A glutamate on a helix, with a threonine and an alanine beside it, marked the site where a nanobody (VHH) was modelled against a DUF4398 domain-containing protein from a Verrucomicrobiota bacterium. Every gain, loss and neutral result described here was a computational estimate, as was every structure.

Target sequence: MRTTKTTRATVICMVLSGCVALTACKRASDEPRLETKNPKVAASQLEQAFASAPSDVAEQAKAAAQAMQAGEYERAITSLEAVRGQENLTLEQGMAVHSSVVSMEAKLIQAIQAGDPNAKRAYELLKALKRN

Starting nanobody: QVQLVESGGGLVQAGGSLRLSCAASGIDFRLSSMAWYRQDPGKQRALVARIYVNGLTKYDDSVKGRFTISRDNAKNTVHLQMNSLKPEDTAVYYCNARPVGEKEGYWGQGTQVTVSS

Backbone model:
Amino acid sequence: MRTTKTTRATVICMVLSGCVALTACKRASDEPRLETKNPKVAASQLEQAFASAPSDVAEQAKAAAQAMQAGEYERAITSLEAVRGQENLTLEQGMAVHSSVVSMEAKLIQAIQAGDPNAKRAYELLKALKRN
Amino acid sequence: QVQLVESGGGLVQAGGSLRLSCAASGIDFRLSSMAWYRQDPGKQRALVARIYVNGLTKYDDSVKGRFTISRDNAKNTVHLQMNSLKPEDTAVYYCNARPVGEKEGYWGQGTQVTVSS
């Protein structure tokens, strides 16, 4: 349980010629959950938070993450709604769902401004989800 | 008006099969999770199977491998294929629909399934 989030950080301690202590040895895997407006980062955090969940719940979280990474907005939102509705979420799981919703909203606003017709429908669905 | 109309229940011998159907109207079916619940006398309704908007499913452990939930978004129907039926599967089965963004679901009238030994 406690070791799953540190493996990625160790790769970065190797240092380049002629420079500087890298802050990369610090805990990149411990980044604040609310920092991300990037759906790909939020998707990775979501899968990680649900890795030990019951298989049906983990499957929904994986579906949400895959849709977020692929830009399949409506599928991402409906999968997040299913995950959010699960009982007994841990704090980490609840925060990962929240970060996923925040990152998707940011992405949808950008996509609407870029003229993506699927983003407008998805944004209205996201607003309905947030009101609950 | 939301309406959920179940059909396909009845009496069947142990080891037999039934296919339950639920026709939905008055909701955005494509954006609703659909489920079958059962109710035993004197007990609360219990989830048997759910099919989510994204197509993923969830089953009660007692029916895994025997029951299959499916949906047809073009016909606004959800089905429960019930195979290898046992006497303990005897119950009233209810269709349930919950549209995205709604807190409460909607229920059908129920259909009786009776499995004789």
């Amino acid at each position: 349980m406690r070791t799953t989030k540190t493996t990625r950080a160790t790769v970065i301690c190797m240092v380049l010629s002629g420079c500087v202590a890298l802050t990369a040895c610090k805990r990149a895997s411990d980044e604040p959950r609310l920092e991300t407006k990037n759906p790909k980062v939020a998707a990775s955090q979501l899968e990680q938070a649900f890795a030990s969940a019951p298989s049906d719940v983990a499957e929904q979280a994986k579906a949400a993450a895959q849709a977020m990474q692929a830009g399949e907005y409506e599928r991402a939102i409906t999968s997040l709604e299913a995950v959010r509705g699960q009982e007994n979420l841990t704090l980490e799981q609840g925060m990962a769902v929240h970060s996923s919703v925040v990152s998707m909203e940011a992405k949808l606003i950008q996509a609407i401004q870029a003229g993506d017709p699927n983003a407008k429908r998805a944004y209205e669905l996201l607003k309905a989800l947030k009101r609950n | 008006q939301v309406q959920l109309v179940e059909s396909g229940g009845g009496l069947v011998q142990a080891g037999g099969s039934l296919r339950l159907s639920c026709a939905a109207s008055g909701i955005d079916f494509r954006l609703s999770s659909m489920a079958w619940y059962r109710q035993d006398p004197g007990k609360q309704r219990a989830l048997v199977a759910r099919i989510y908007v994204n197509g993923l499913t969830k089953y009660d452990d007692s029916v895994k491998g025997r029951f299959t939930i499916s949906r047809d978004n073009a016909k606004n129907t959800v089905h429960l294929q019930m195979n290898s039926l046992k006497p303990e599967d005897t119950a009233v089965y209810y269709c349930n629909a919950r549209p995205v963004g709604e807190k409460e679901g909607y229920w059908g009238q129920g259909t009786q399934v009776t499995v004789s030994s």

Residues are numbered sequentially along each chain, not by an antibody scheme. All substitutions were in the nanobody, and each round was made on and compared with the best design so far, called the template.

## Round 1: K58D, R98K, G101R

K58 in CDR2 formed a salt bridge with target D56. In CDR3, R98 formed another with target E81, and the G101 backbone hydrogen-bonded to target N132. Together, K58D, R98K and G101R scored far below the starting design. The variant could not be placed reliably on the target. Putting an acid opposite D56 was one plausible cause, though the substitutions were not separated.

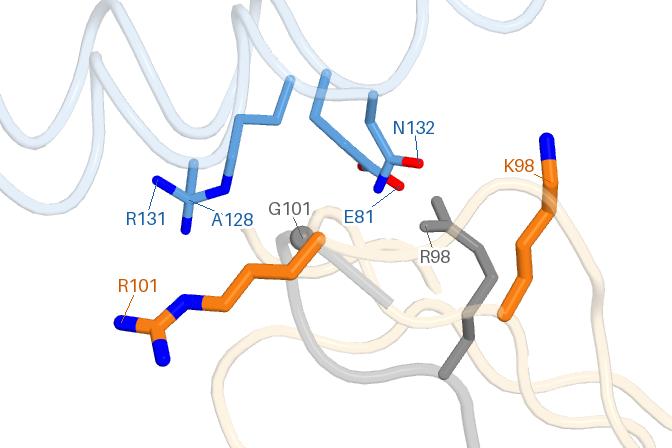
G101R and R98K near target E81, A128, R131 and N132, with old side chains in gray, new ones in orange and target residues in blue. Here and below, any dashes link polar atoms that lie close in one sampled model; the discussion ignores those that don't recur across predictions.

## Round 2: R30L, V53T, L56T

R30 in CDR1 paired with target E74, while in CDR2, V53 rested on target T78 and L56 on target E59 and Q60. With R30L, V53T and L56T, the nanobody was predicted to bind far worse. No dependable binding arrangement emerged, perhaps because a charge pair was removed just as two nonpolar contacts became more polar.

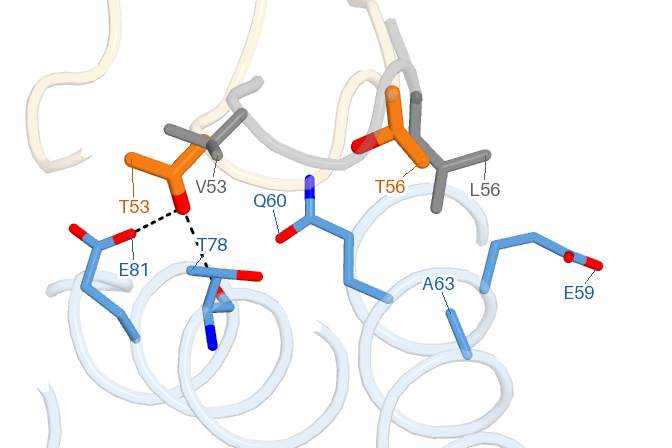
L56T and V53T beside target E59, Q60, T78 and E81.

## Round 3: Y52S

Y52S removed a CDR2 ring that lay against target Q60 and A82. It was computed to be strongly unfavorable, and the nanobody's position became uncertain. Serine kept a hydroxyl but probably lacked the reach and broad surface of tyrosine.

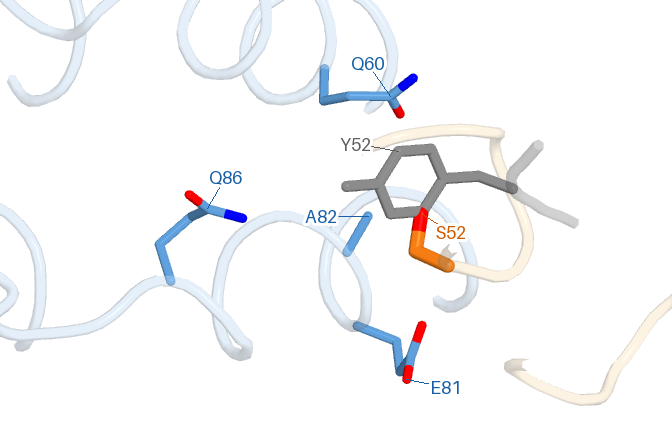
Y52S with target Q60, E81, A82 and Q86.

## Round 4: V53L, V100I, K103R

V53L enlarged the CDR2 residue on target T78, and V100I enlarged the CDR3 residue on target L125. K103R changed a CDR3 lysine that had no consistent partner. The combination was expected to enhance affinity and became the template.

L53 stayed on target T78. I100 lay against target A128 and L129 and made a backbone hydrogen bond to R131, while R103 reached target N132. Elsewhere, binder L31 met target L125 and binder N54 settled against target T78 and S79, although binder R30 lost its salt bridge to E74. Slightly larger aliphatic groups may have filled the helical surface better, but no single substitution could be credited.

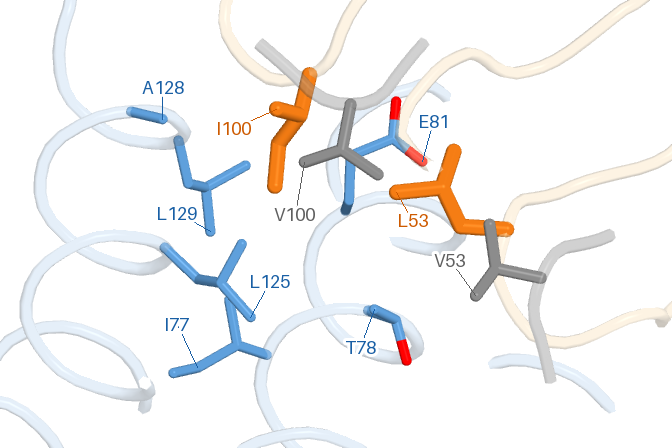
V100I and V53L among target T78, E81, L125, A128 and L129.

## Round 5: E102D

E102D shortened a CDR3 acid that only grazed target N132. The change was computed to be about neutral and was not kept. D102 had no lasting contact with the target, suggesting that the length of this side chain mattered little.

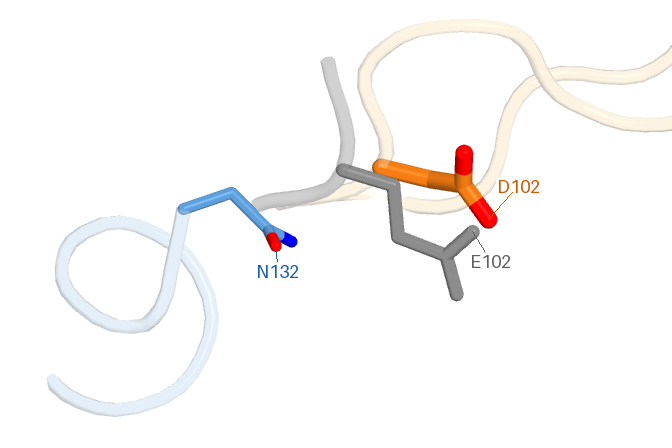
E102D near target N132.

## Round 6: R98Y

R98Y put an aromatic ring in place of the CDR3 arginine paired with target E81. This variant scored far below the template and gave no trustworthy complex. Neutral tyrosine could not form a salt bridge, which this template apparently relied on.

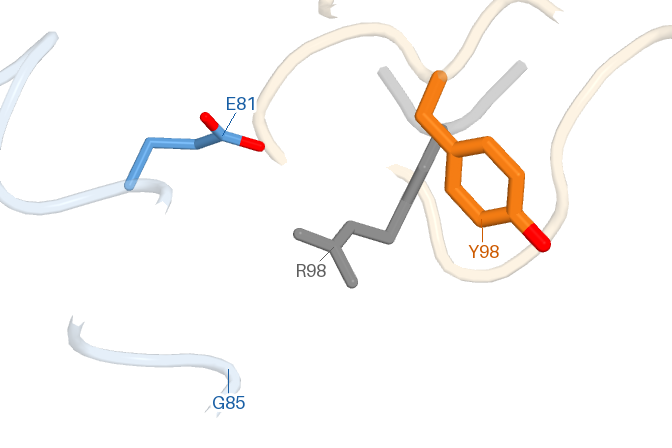
R98Y with target E81 and G85.

## Round 7: Y52L, L56N, I100L

Y52L replaced the ring that touched target Q60 and A82 and now also hydrogen-bonded to Q86. L56N changed the leucine on target E59 and Q60, and I100L moved the branch of the side chain on target A128 and L129. The set was expected to hurt greatly, and its contacts could not be assigned. Losing the tyrosine was a reasonable suspect given round 3, but the other changes may have contributed.

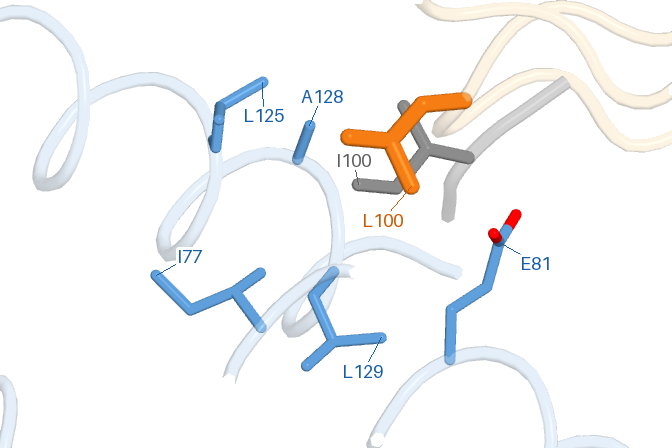
I100L among target I77, E81, L125, A128 and L129.

## Round 8: L56R

L56R introduced a positive charge where the CDR2 leucine lay across target E59 and Q60. The result was predicted to bind much worse. R56 kept the contact with Q60 but lost the one with E59, forming no salt bridge despite the opposite charges. Leucine had probably used the nonpolar stems of these side chains, a surface less suited to a long, charged group.

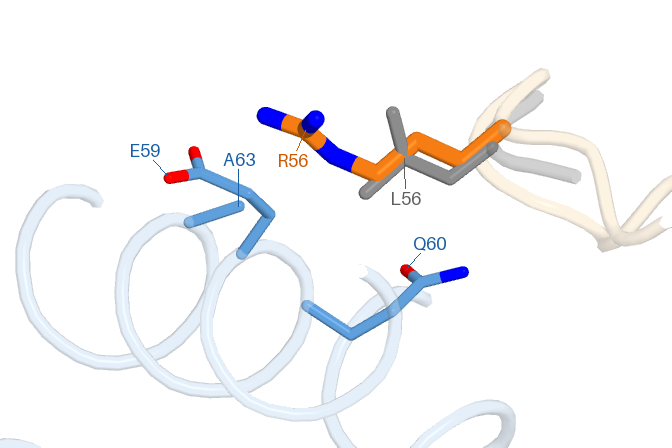
L56R beside target E59, Q60 and A63.

## Round 9: N54Y, G101V, E102T

N54 in CDR2 hydrogen-bonded to target Q60 and S79 and sat against T78 and S79. In CDR3, G101 held target N132 through its backbone, and E102 brushed the same residue. Combining N54Y, G101V and E102T was computed to be highly unfavorable. No clear binding mode remained, possibly because bulkier residues at 54 and 101 disturbed close hydrogen bonds.

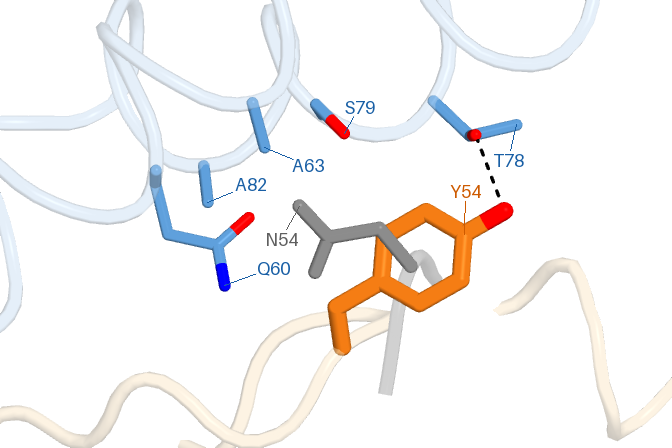
N54Y with target Q60, T78, S79 and A82.

## Round 10: L53S

L53S exchanged the CDR2 leucine on target T78 for a small polar residue. It was expected to reduce affinity sharply. S53 hardly reached T78, and neighboring binder N54 no longer lay snugly against target T78 and S79. The salt bridge from binder R30 to target E74 returned without making up the loss. Nonpolar bulk at 53 thus seemed both to cover T78 and to seat the adjacent residue.

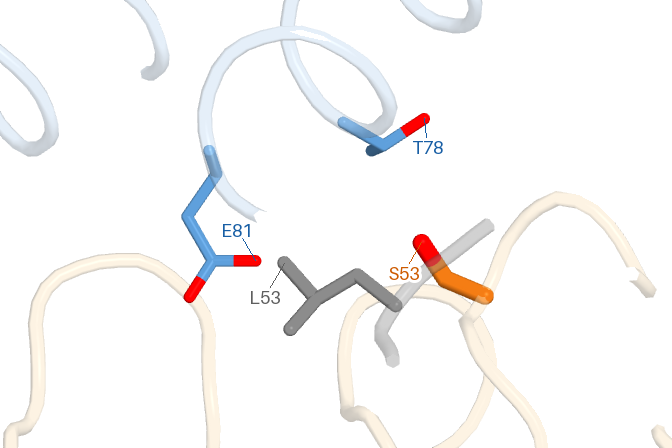
L53S beside target T78 and E81.

## Round 11: K58L

K58L removed the charge from a CDR2 lysine that by now made only glancing contact with target D56 and Q86. The variant scored far below the template, with no reliable placement on the target. Such light contacts did not explain so large a drop, though longer-range attraction to the target's acids may have mattered.

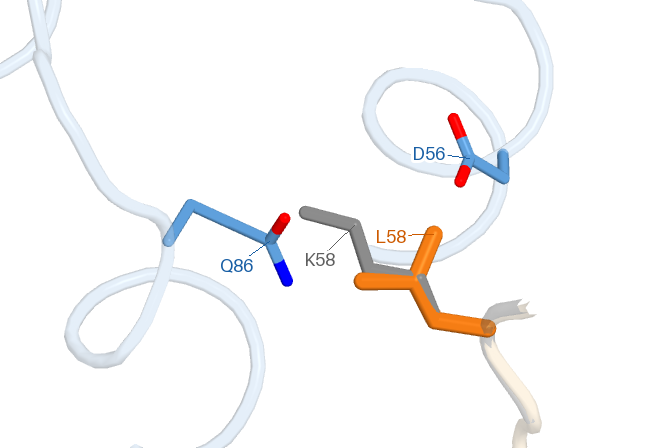
K58L near target D56 and Q86, with the variant laid onto the template's pose.

## Round 12: L53I, R98P, G101N

L53I, R98P and G101N altered the residues contacting target T78, E81 and N132, respectively. Together they were expected to hurt severely. The model did not settle on a convincing complex. Proline removed the charge facing E81, and adding it while losing a flexible glycine may also have reshaped CDR3.

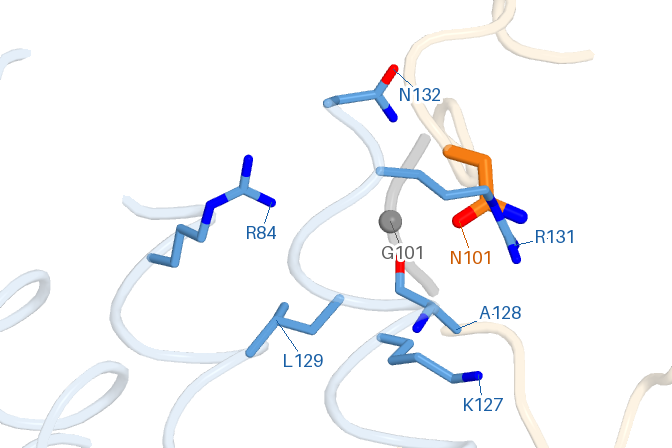
G101N near target A128, L129, R131 and N132, with the variant superimposed on the template's pose.

## Round 13: L53Y, R98G, I100V

L53Y placed a ring at the contact with target T78, and R98G removed the side chain paired with target E81. I100V restored the original valine at the position facing target A128 and L129. This nanobody was predicted to bind far worse, and its interface was unresolved. The result echoed round 6, but the arginine's share of the loss could not be isolated.

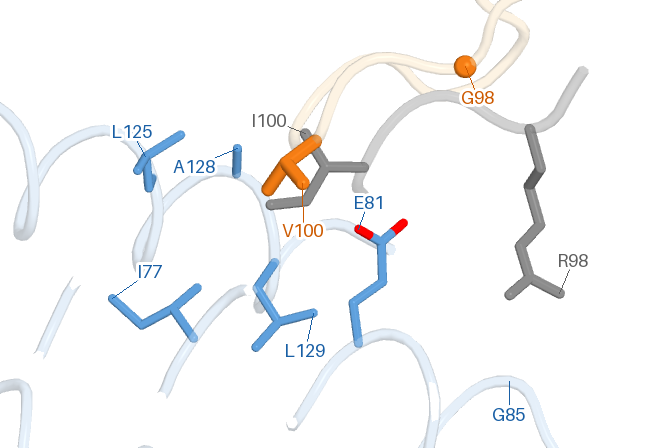
I100V and R98G with target E81, G85, L125, A128 and L129.

## Round 14: N54L, I100M, G101Y

N54L replaced the amide bonded to target Q60 and S79, I100M changed the branched residue on target A128 and L129, and G101Y added a ring where the backbone met target N132. The trio was computed to be very unfavorable. No credible bound structure was obtained, so lost polarity at 54 and crowding at 101 remained only possibilities.

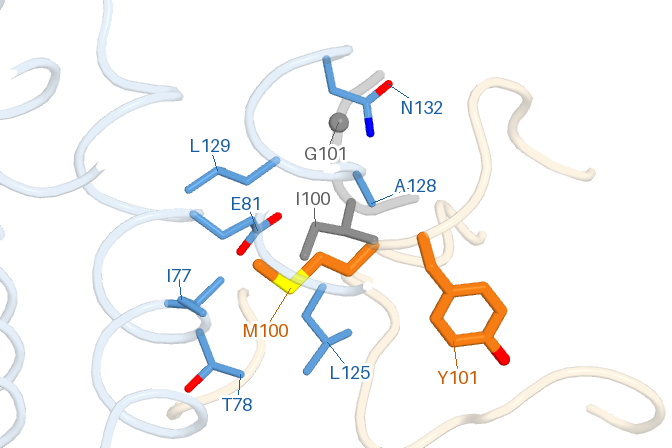
I100M and G101Y among target I77, L125, A128, L129 and N132.

## Round 15: N54E

N54E put a longer, acidic side chain in place of the CDR2 asparagine that hydrogen-bonded to target Q60 and S79 and touched T78. It scored far above the template and was carried forward.

E54 lay against target T78 and hydrogen-bonded to it instead. Binder Y52 and L53 both closed onto target E81, with L53 adding a backbone hydrogen bond. Meanwhile, binder L56 left target E59 and Q60, and binder R98 lost its salt bridge to E81. The gain probably came from a resettling of CDR2 around T78 and E81 as much as from the glutamate's own hydrogen bond.

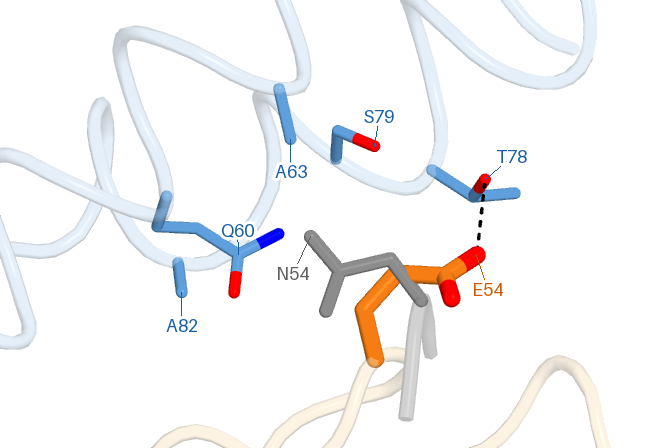
N54E with target Q60, T78, S79 and A82.

## Round 16: E54H

E54H swapped the glutamate bonded to target T78 for histidine. It was expected to reduce affinity greatly, and no well-defined complex was found. Although histidine can also form hydrogen bonds, its ring presumably could not reproduce the carboxylate's geometry or charge.

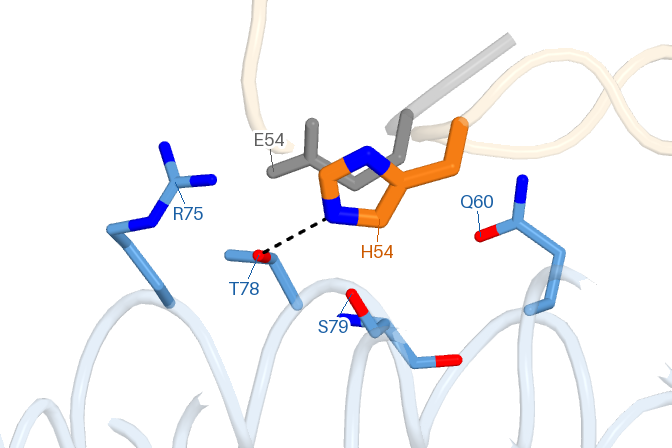
E54H near target Q60, R75, T78 and S79.

## Round 17: R30D, L31E, R98L

In CDR1, R30D reversed a positive charge close to target R121, and L31E made the leucine on target L125 acidic. In CDR3, R98L replaced an arginine that now only skimmed target N132. The variant scored far below the template and could not be positioned with confidence. Any relief of repulsion at 30 may have been outweighed by placing a charge against L125 or by losing R98.

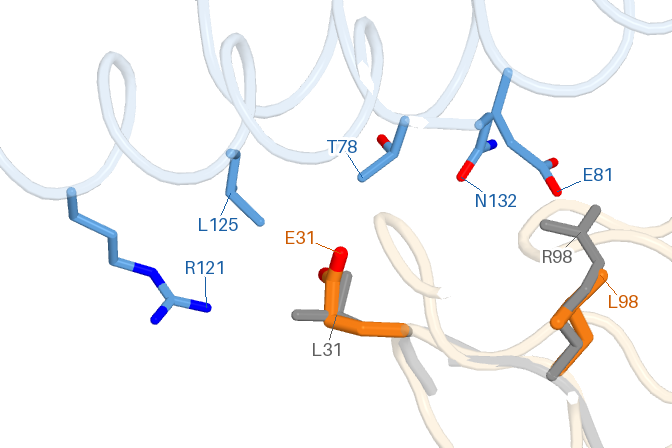
L31E and R98L near target E81, R121, L125 and N132, with the variant overlaid on the template's pose.

## The final design and what the target favored

The best design came from round 15 and carried V53L, N54E, V100I and K103R. It was predicted to bind far better than the starting nanobody, with a confidently modelled interface.

Final nanobody: QVQLVESGGGLVQAGGSLRLSCAASGIDFRLSSMAWYRQDPGKQRALVARIYLEGLTKYDDSVKGRFTISRDNAKNTVHLQMNSLKPEDTAVYYCNARPIGEREGYWGQGTQVTVSS

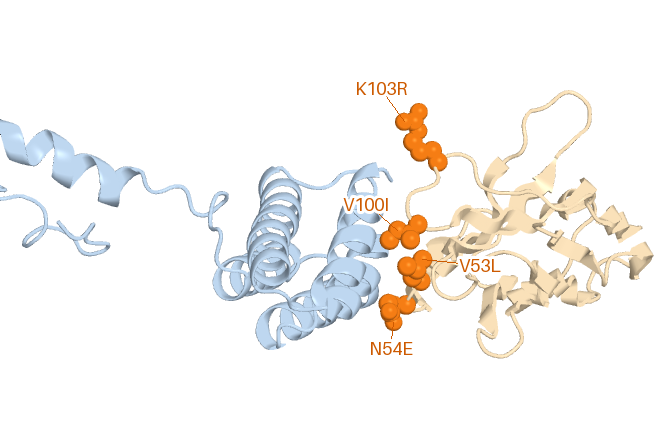
The whole final complex, with the target in pale blue, the nanobody in pale orange and side chains that differ from the start as orange spheres.

The predictions favored a CDR2 fitted closely to the target helix bearing T78, E81 and A82. That meant tyrosine at 52 against E81 and A82, leucine at 53 over T78 and E81, and glutamate at 54 hydrogen-bonding to T78. They also favored leucine at 56, which ended on target D56, V57 and A82, and lysine at 58, which ended in a salt bridge with target E87.

On the target's nonpolar patch, the favored design placed L31 against target L125 and I100 against target A128 and L129, while G101 offered its backbone to target N132. These preferences were less certain because the three positions changed only in combinations. Position 102 accepted either acid.

The predictions disfavored serine at 52 or 53, histidine at 54, arginine at 56 and leucine at 58. Every variant that replaced R98 also scored poorly, although only tyrosine was tried alone, so arginine remained the safer choice there even after its salt bridge had gone.